The target was a bacterial acetyltransferase, with the sequence: MRNAIKYLLKTVRGYPTNFVHKTAILEKKELITIRQNAEVQEYVIIRTFENPVSIGEFTQINPFTVIYGGSGVSIGNNVMIAPHCMIAAGDHNYKQTERPMRFAGSISKGPVIIEDNVWIGANCTITSGVRIGKDAVVAANSVVTKDVNPYEIVGGVPAKLIGDRKIKKT

The starting design was a 66-residue minibinder, with the sequence: SVKVDWDEFAEAARRVRHRELKSLMSLVLLVVRSGDFEKISEKEREEIRRFAQLLLNRAKRKIASQ

Co-folded model of the target and the binder:
């Protein structure tokens, strides 16, 4: 039995703890943390700049989702991000009018924070500075520009409250 | 700490056809069901539980595609 335990522990310590599809693009990997049992699927793009991007345990990032790290992105545990989402944690400085915006640098509304057990439907955009509270749902085809409270269901462009998971309709 | 449903794990281990995954899951069950599992450190037990959850998730995906 001691030999089996030692063998198992050696196996555990050498085994890949997450899944990243070979087609995914992870730029500046030193700023990207992907926790145990997270899955990064086909054609996902994660581009960090100056600030970290973290993906929590058991979180699924589904195909064709793009994460622009900007001011930072923190994705919690057990999050489901459906295909074709855009998480954009940065902006160009549009508040000045002296230079073309491509040369005016960045401004920040803060990081994007997606808390545990959030479900983001397909083809959603999450903009900089947004916090999506735990257990919230973002309906497909939504643009989230404001914080979402825990357990809320939001949808639309811009996303608005459309339900609450704690209010059961029997 | 990770909580593993060992009955679910054992069922997945029985049903998955992927030989290497099945073999790893069987080894985990052998260790976890032994009297020696409780004699190792909590850190080591937690490492094994996290690994078991990883294997379970992979087995469920494999079973779904079988």
């Amino acid at each position: 039995m001691r030999n089996a335990i030692k063998y198992l522990l050696k196996t555990v310590r050498g085994y890949p703890t997450n899944f990243v599809h070979k087609t995914a693009i992870l730029e500046k990997k030193e700023l990207i943390t992907i926790r145990q049992n997270a899955e990064v699927q086909e054609y996902v793009i994660i581009r960090t700049f100056e600030n970290p991007v973290s993906i929590g345990e058991f979180t699924q990032i589904n195909p064709f989702t793009v994460i622009y790290g900007g001011s930072g992105v923190s994705i919690g545990n057990n999050v489901m991000i459906a295909p074709h989402c855009m998480i954009a944690a940065g902006d160009h400085n549009y508040k000045q009018t002296e230079r073309p915006m491509r040369f005016a640098g960045s401004i920040s509304k803060g990081p994007v924070i997606i808390e545990d057990n959030v479900w983001i439907g397909a083809n959603c955009t999450i903009t900089s500075g947004v916090r999506i509270g735990k257990d919230a749902v973002v309906a497909a085809n939504s643009v989230v520009t404001k914080d979402v409270n825990p357990y809320e269901i939001v949808g639309g462009v811009p996303a608005k409250l459309i339900g609450d998971r704690k209010i059961k309709k029997t | 700490s990770v909580k593993v449903d060992w009955d679910e794990f054992a069922e997945a281990a029985r049903r998955v056809r992927h030989r290497e995954l099945k073999s790893l899951m069987s080894l985990v069950l052998l260790v976890v069901r032994s009297g020696d599992f409780e004699k190792i450190s909590e850190k080591e037990r937690e490492e094994i539980r996290r690994f078991a959850q990883l294997l379970l998730n992979r087995a469920k995906r494999k079973i779904a595609s079988q």

The site comprised the target's largely hydrophobic N-terminal helix, including A4, I5, L8, L9 and V12, and neighboring loops bearing Y15, N37, E39, E57 and F58. The binder's second helix lay against the target helix, while its fourth ran from there across the loops. All structures and effects described here are unverified computational predictions. Each step mutated the parent sequence, meaning the best design so far, and was compared with it. Below, residues belong to the binder unless assigned to the target.

The first step combined E47L and R58Y. E47 had formed a salt bridge with target R13, and R58 had hydrogen-bonded to target Y15 and the backbone of target P16 and N18. The predicted consequence was preserved binding, and the parent stayed. L47 only grazed the target, while Y58 packed on target F19 and R50 gained a hydrogen bond to target N37, possibly offsetting the lost polar contacts.

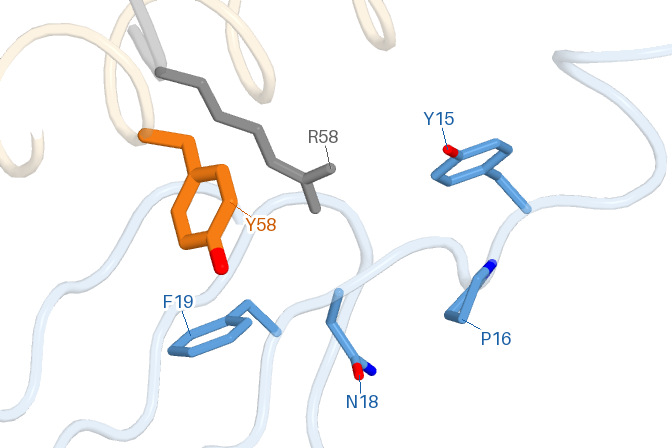
R58Y beside target Y15, P16, N18 and F19, with the old side chain gray, the new one orange and target residues blue. In every panel, a dashed line is a polar contact in that particular model; some don't hold up in repeat predictions, and the text doesn't count them.

Next came L30Y, Q53M and L54M. L30 had touched target M1, Q53 target F58, and L54 target Y15, T17 and N37. Modeling suggested that the binder retained its affinity, and the mutations were set aside. Y30 lay against target A4, M53 kept target F58, and M54 held only target Y15, suggesting an exchange of roughly equivalent packing.

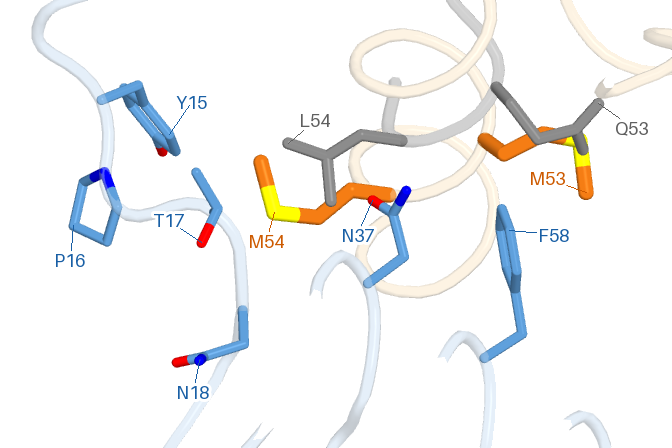
L54M and Q53M with target Y15, T17, N37 and F58.

S34E replaced a loop serine resting on target M1. The computed binding call was no change, leaving the parent in place. E34 touched the same methionine, and its charge apparently found no partner.

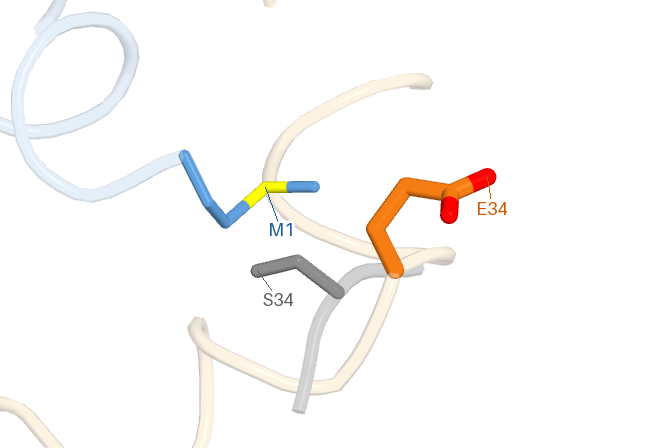
S34E near target M1, with the old binder superimposed on the new pose.

D36N, E47D and F51R followed together. D36 had touched target M1, E47 had paired with target R13, and F51 had nestled among target L8, V12 and Y15. The predicted consequence was weakened binding, and the variant was dropped. It could not be placed reliably on the target. A charge in the hydrophobic seat of F51 was a plausible cause, although no step isolated it.

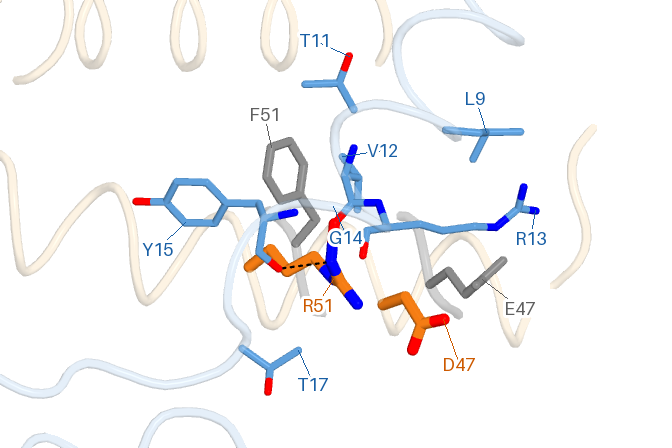
F51R and E47D with target L9, V12, R13 and Y15.

L54M was then paired with N57L. L54 had spanned target Y15, T17 and N37, whereas N57 had only brushed target N37 and F58. In the model, affinity held steady, so the parent was kept. M54 contacted target Y15 and N37, and L57 reached target F58, but L55 and R58 stopped packing on target Y15, perhaps canceling any benefit.

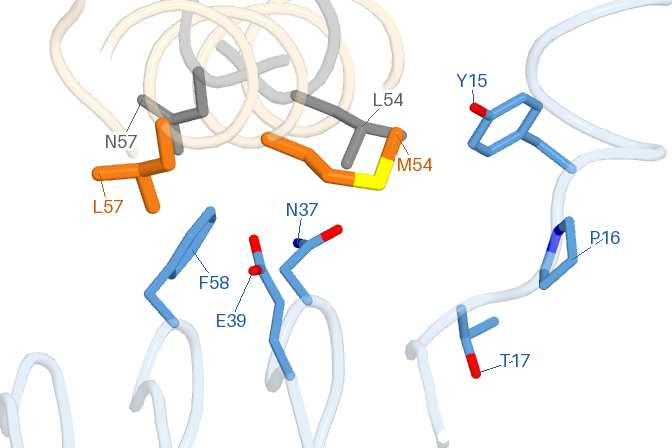
L54M and N57L with target Y15, N37, E39 and F58.

The next step joined L30R, at a leucine touching target M1, with Q53M, at a glutamine against target F58. The computed binding call was a gain, and this became the parent sequence. R30 scarcely reached target M1, while M53 lay on target F58. Methionine plausibly suited that aromatic ring, but Q53M had also appeared in a neutral combination, so neither mutation could be credited alone.

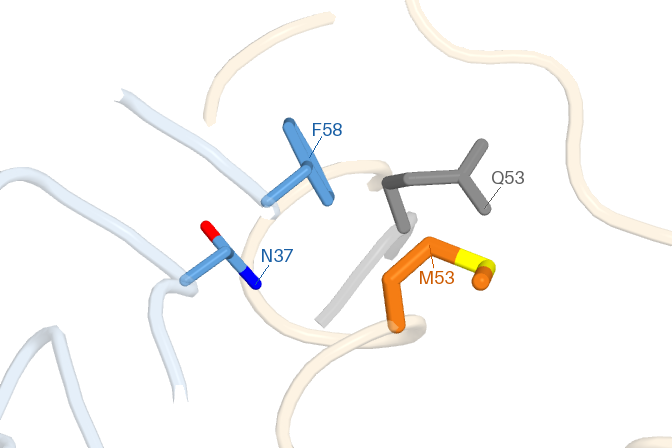
Q53M with target N37 and F58.

L54S shortened a leucine that now packed on target Y15 and N18. Weakened binding was the predicted consequence, and leucine was retained. S54 made only glancing contacts, and L24 lost its hold on target Y15. Serine was probably too small to fill the space beside this loop.

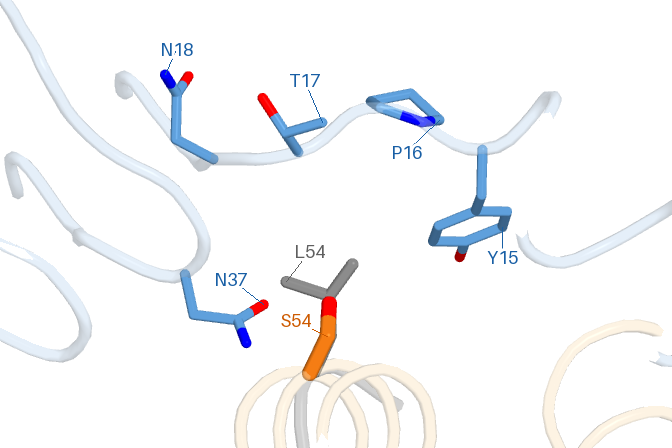
L54S with target Y15, T17, N18 and N37.

R50L removed an arginine that formed a salt bridge with target E57, hydrogen-bonded to target Q36, packed on target F58 and bonded through its backbone to target N37. Modeling suggested that the binder lost affinity, and the mutation was rejected. L50 made no lasting contact, presumably lacking the reach and charge for this polar patch.

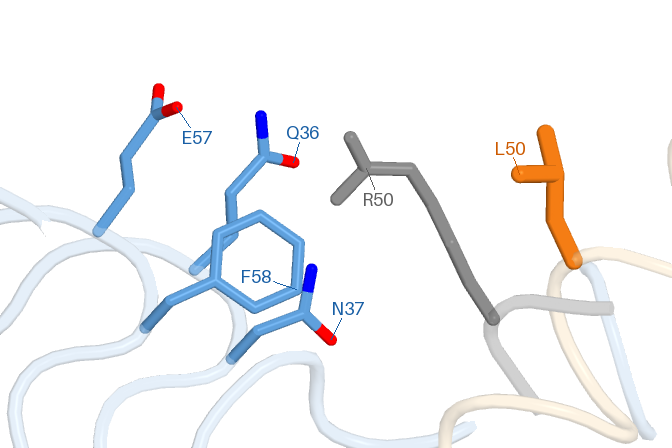
R50L with target Q36, N37, E57 and F58.

R50E reversed the charge of the same arginine, the partner of target E57. The computed call was a loss, and the parent stood. E50 had no stable partner, and V2 and M53 left target F58 as N57 and R61 moved onto it. Repulsion from target E57 may have displaced the helix.

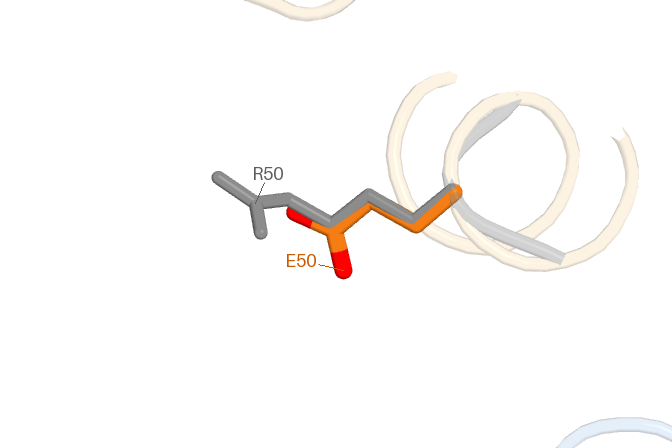
R50E, with the old binder superimposed on the new pose and no target residue near enough to draw.

S65K altered a serine near the binder's C-terminus that had no persistent target contact. The predicted consequence was strengthened binding, and the mutation was carried forward. K65 formed a salt bridge with target E42, suggesting that a long, positive side chain could reach an acid that serine could not.

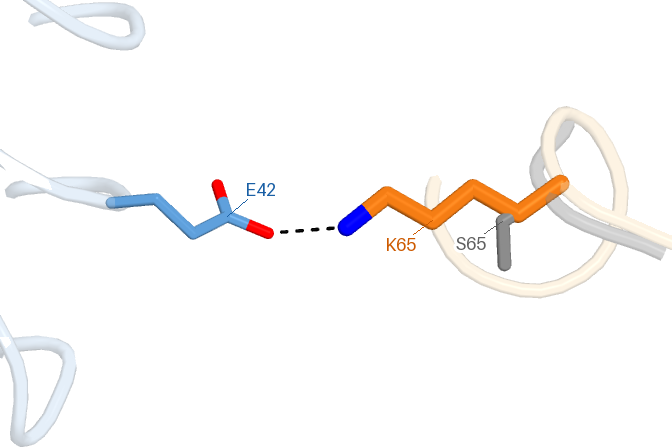
S65K with target E42, the old binder superimposed on the new pose.

R50H substituted the arginine engaging target Q36, N37, E57 and F58. The modeled binder lost affinity, so arginine remained. H50 kept its contacts with target Q36, N37 and F58 but not the salt bridge to target E57. Because histidine is shorter and mostly neutral, this pointed to the charge pair as an important contribution.

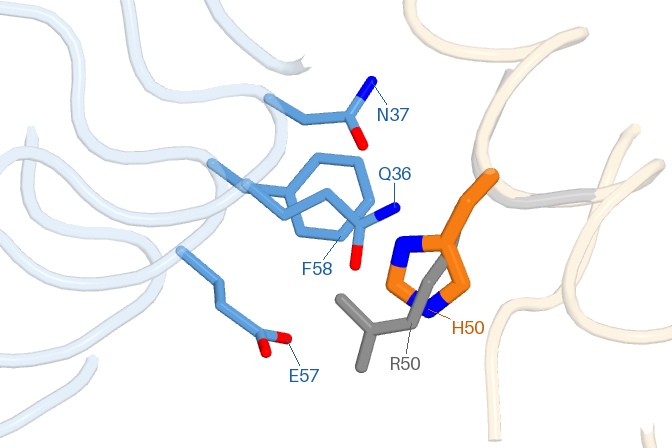
R50H with target Q36, N37, E57 and F58.

V31L and I40M enlarged residues facing the target helix, where V31 had touched A4, I5 and L8, and I40 had touched I5. The computed binding call was a loss, and both were discarded. L31 no longer met target A4, M40 shifted to target L9, and a salt bridge between E44 and target R13 disappeared. The new shapes seemingly fitted the helix less well.

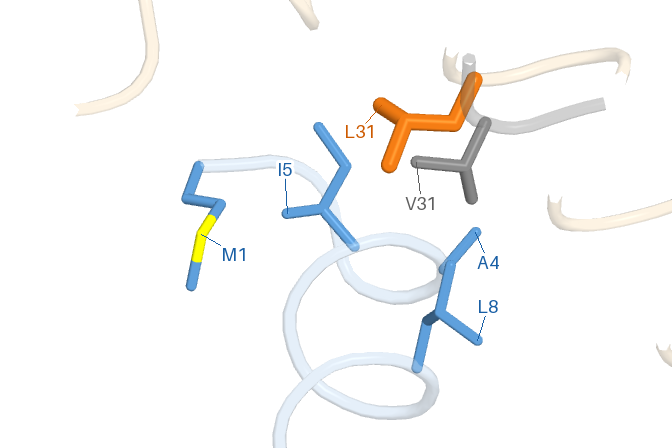
V31L with target M1, A4, I5 and L8.

R30Q and V31M changed an arginine skimming target M1 and the valine on target A4, I5 and L8. Binding was predicted to be preserved, and the parent was unchanged. Q30 made no regular contact, while M31 kept all of valine's partners, perhaps because its flexible chain could adapt to them.

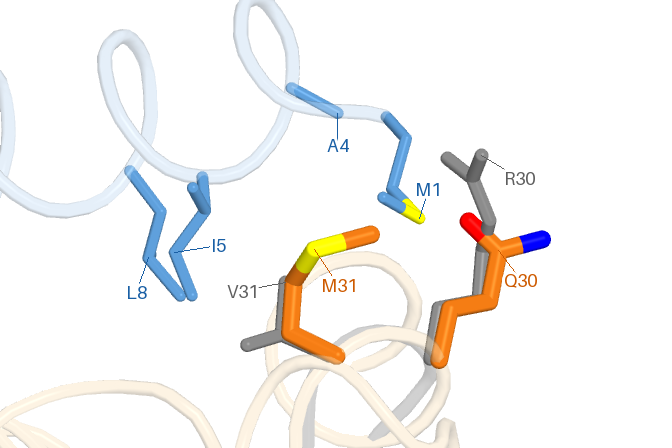
V31M and R30Q with target M1, A4, I5 and L8.

D36E and L54F were introduced where aspartate had touched target M1 and leucine target Y15, T17 and N18. Modeling suggested a large loss of affinity, and the pair was abandoned. E36 added contact with target I5, while F54 left target T17 but gained a backbone hydrogen bond to target N37, and N57 left target E39. These modest shifts did not explain so large an effect.

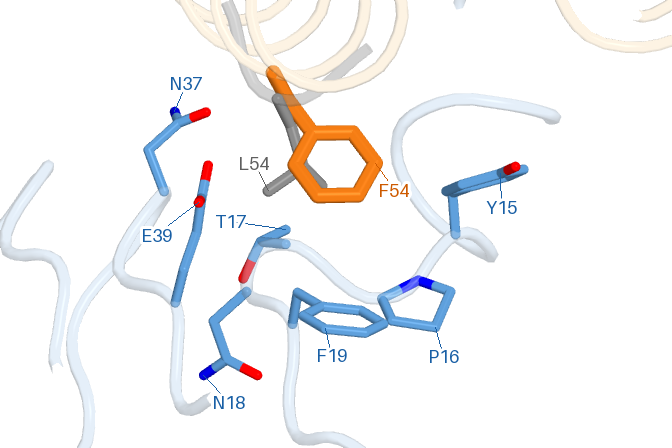
L54F with target Y15, T17, N18, N37 and E39.

R50H, L54R and N57L were then combined. R50 had paired with target E57, L54 had packed on target Y15, T17 and N18, and N57 on target E39. The computed call was a loss, and the parent was retained. R54 hydrogen-bonded to target N37 and the backbone of target P16, but H50 offered target E57 only a hydrogen bond, and L57 left target E39. R50H, unfavorable alone, may have accounted for the decline.

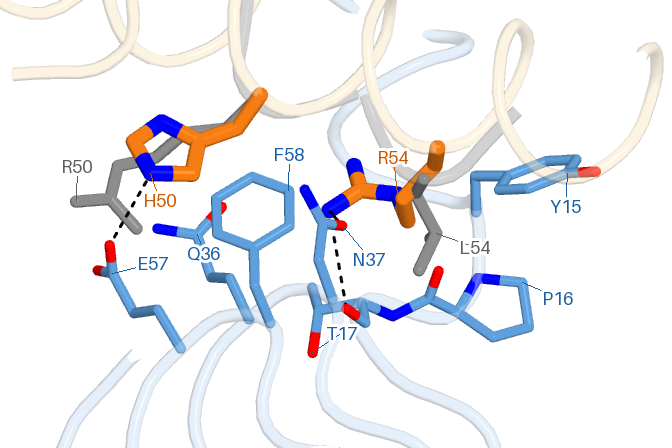
L54R and R50H with target P16, Q36, N37, E57 and F58.

Another step combined E20R, E47Q and L54R. E20 had lacked steady contacts, E47 had paired with target R13, and L54 had rested on target Y15, T17 and N18. The predicted consequence was strengthened binding, and all three were adopted. R20 stayed clear of the target, and both Q47 and E44 were left without salt bridges to target R13. R54 again hydrogen-bonded to target P16 and N37 and packed on target T17, now with R50 intact. These bonds offered a likely explanation, although the mutations were not separated.

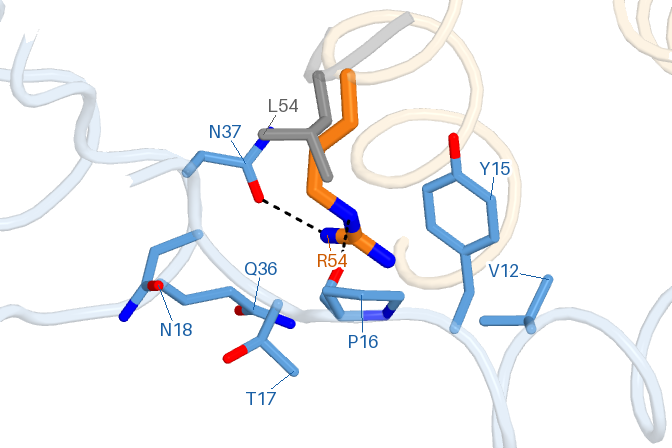
L54R with target Y15, P16, T17 and N37.

The best design carried E20R, L30R, E47Q, Q53M, L54R and S65K. It had a confidently modeled interface and was predicted to bind far better than the starting design. Its sequence was: SVKVDWDEFAEAARRVRHRRLKSLMSLVLRVVRSGDFEKISEKEREQIRRFAMRLLNRAKRKIAKQ

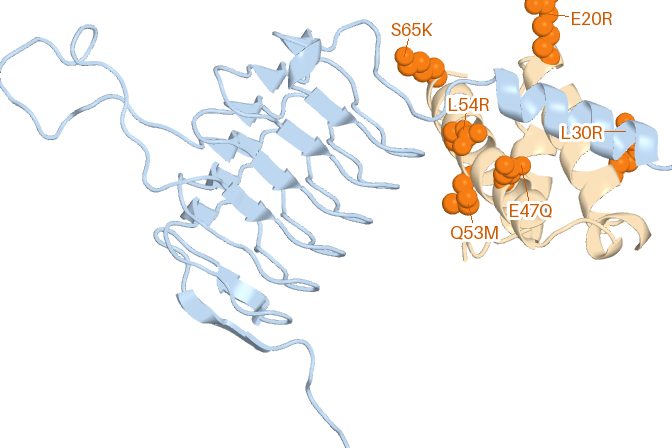
The final complex, with the target pale blue, the binder pale orange and side chains differing from the start as orange spheres.

Overall, the predictions favored a hydrophobic face of L27, V28, V31, I40, I48 and F51 against the target helix, with methionine tolerated at position 31. Along the target loops, they favored arginine at 50 for target E57, methionine at 53 for target F58, and a long hydrogen-bond donor at 54 for target P16 and N37, the latter two supported only in combinations. R58 bonded to target Y15 and R61 paired with target E39. Lysine at 65 was also favored, although its bridge to target E42 was not among the final contacts, while the bridges to target R13 appeared dispensable. The predictions argued against leucine, glutamate or histidine at 50 and serine at 54 and, less certainly, against combinations containing F51R, L54F, or V31L with I40M.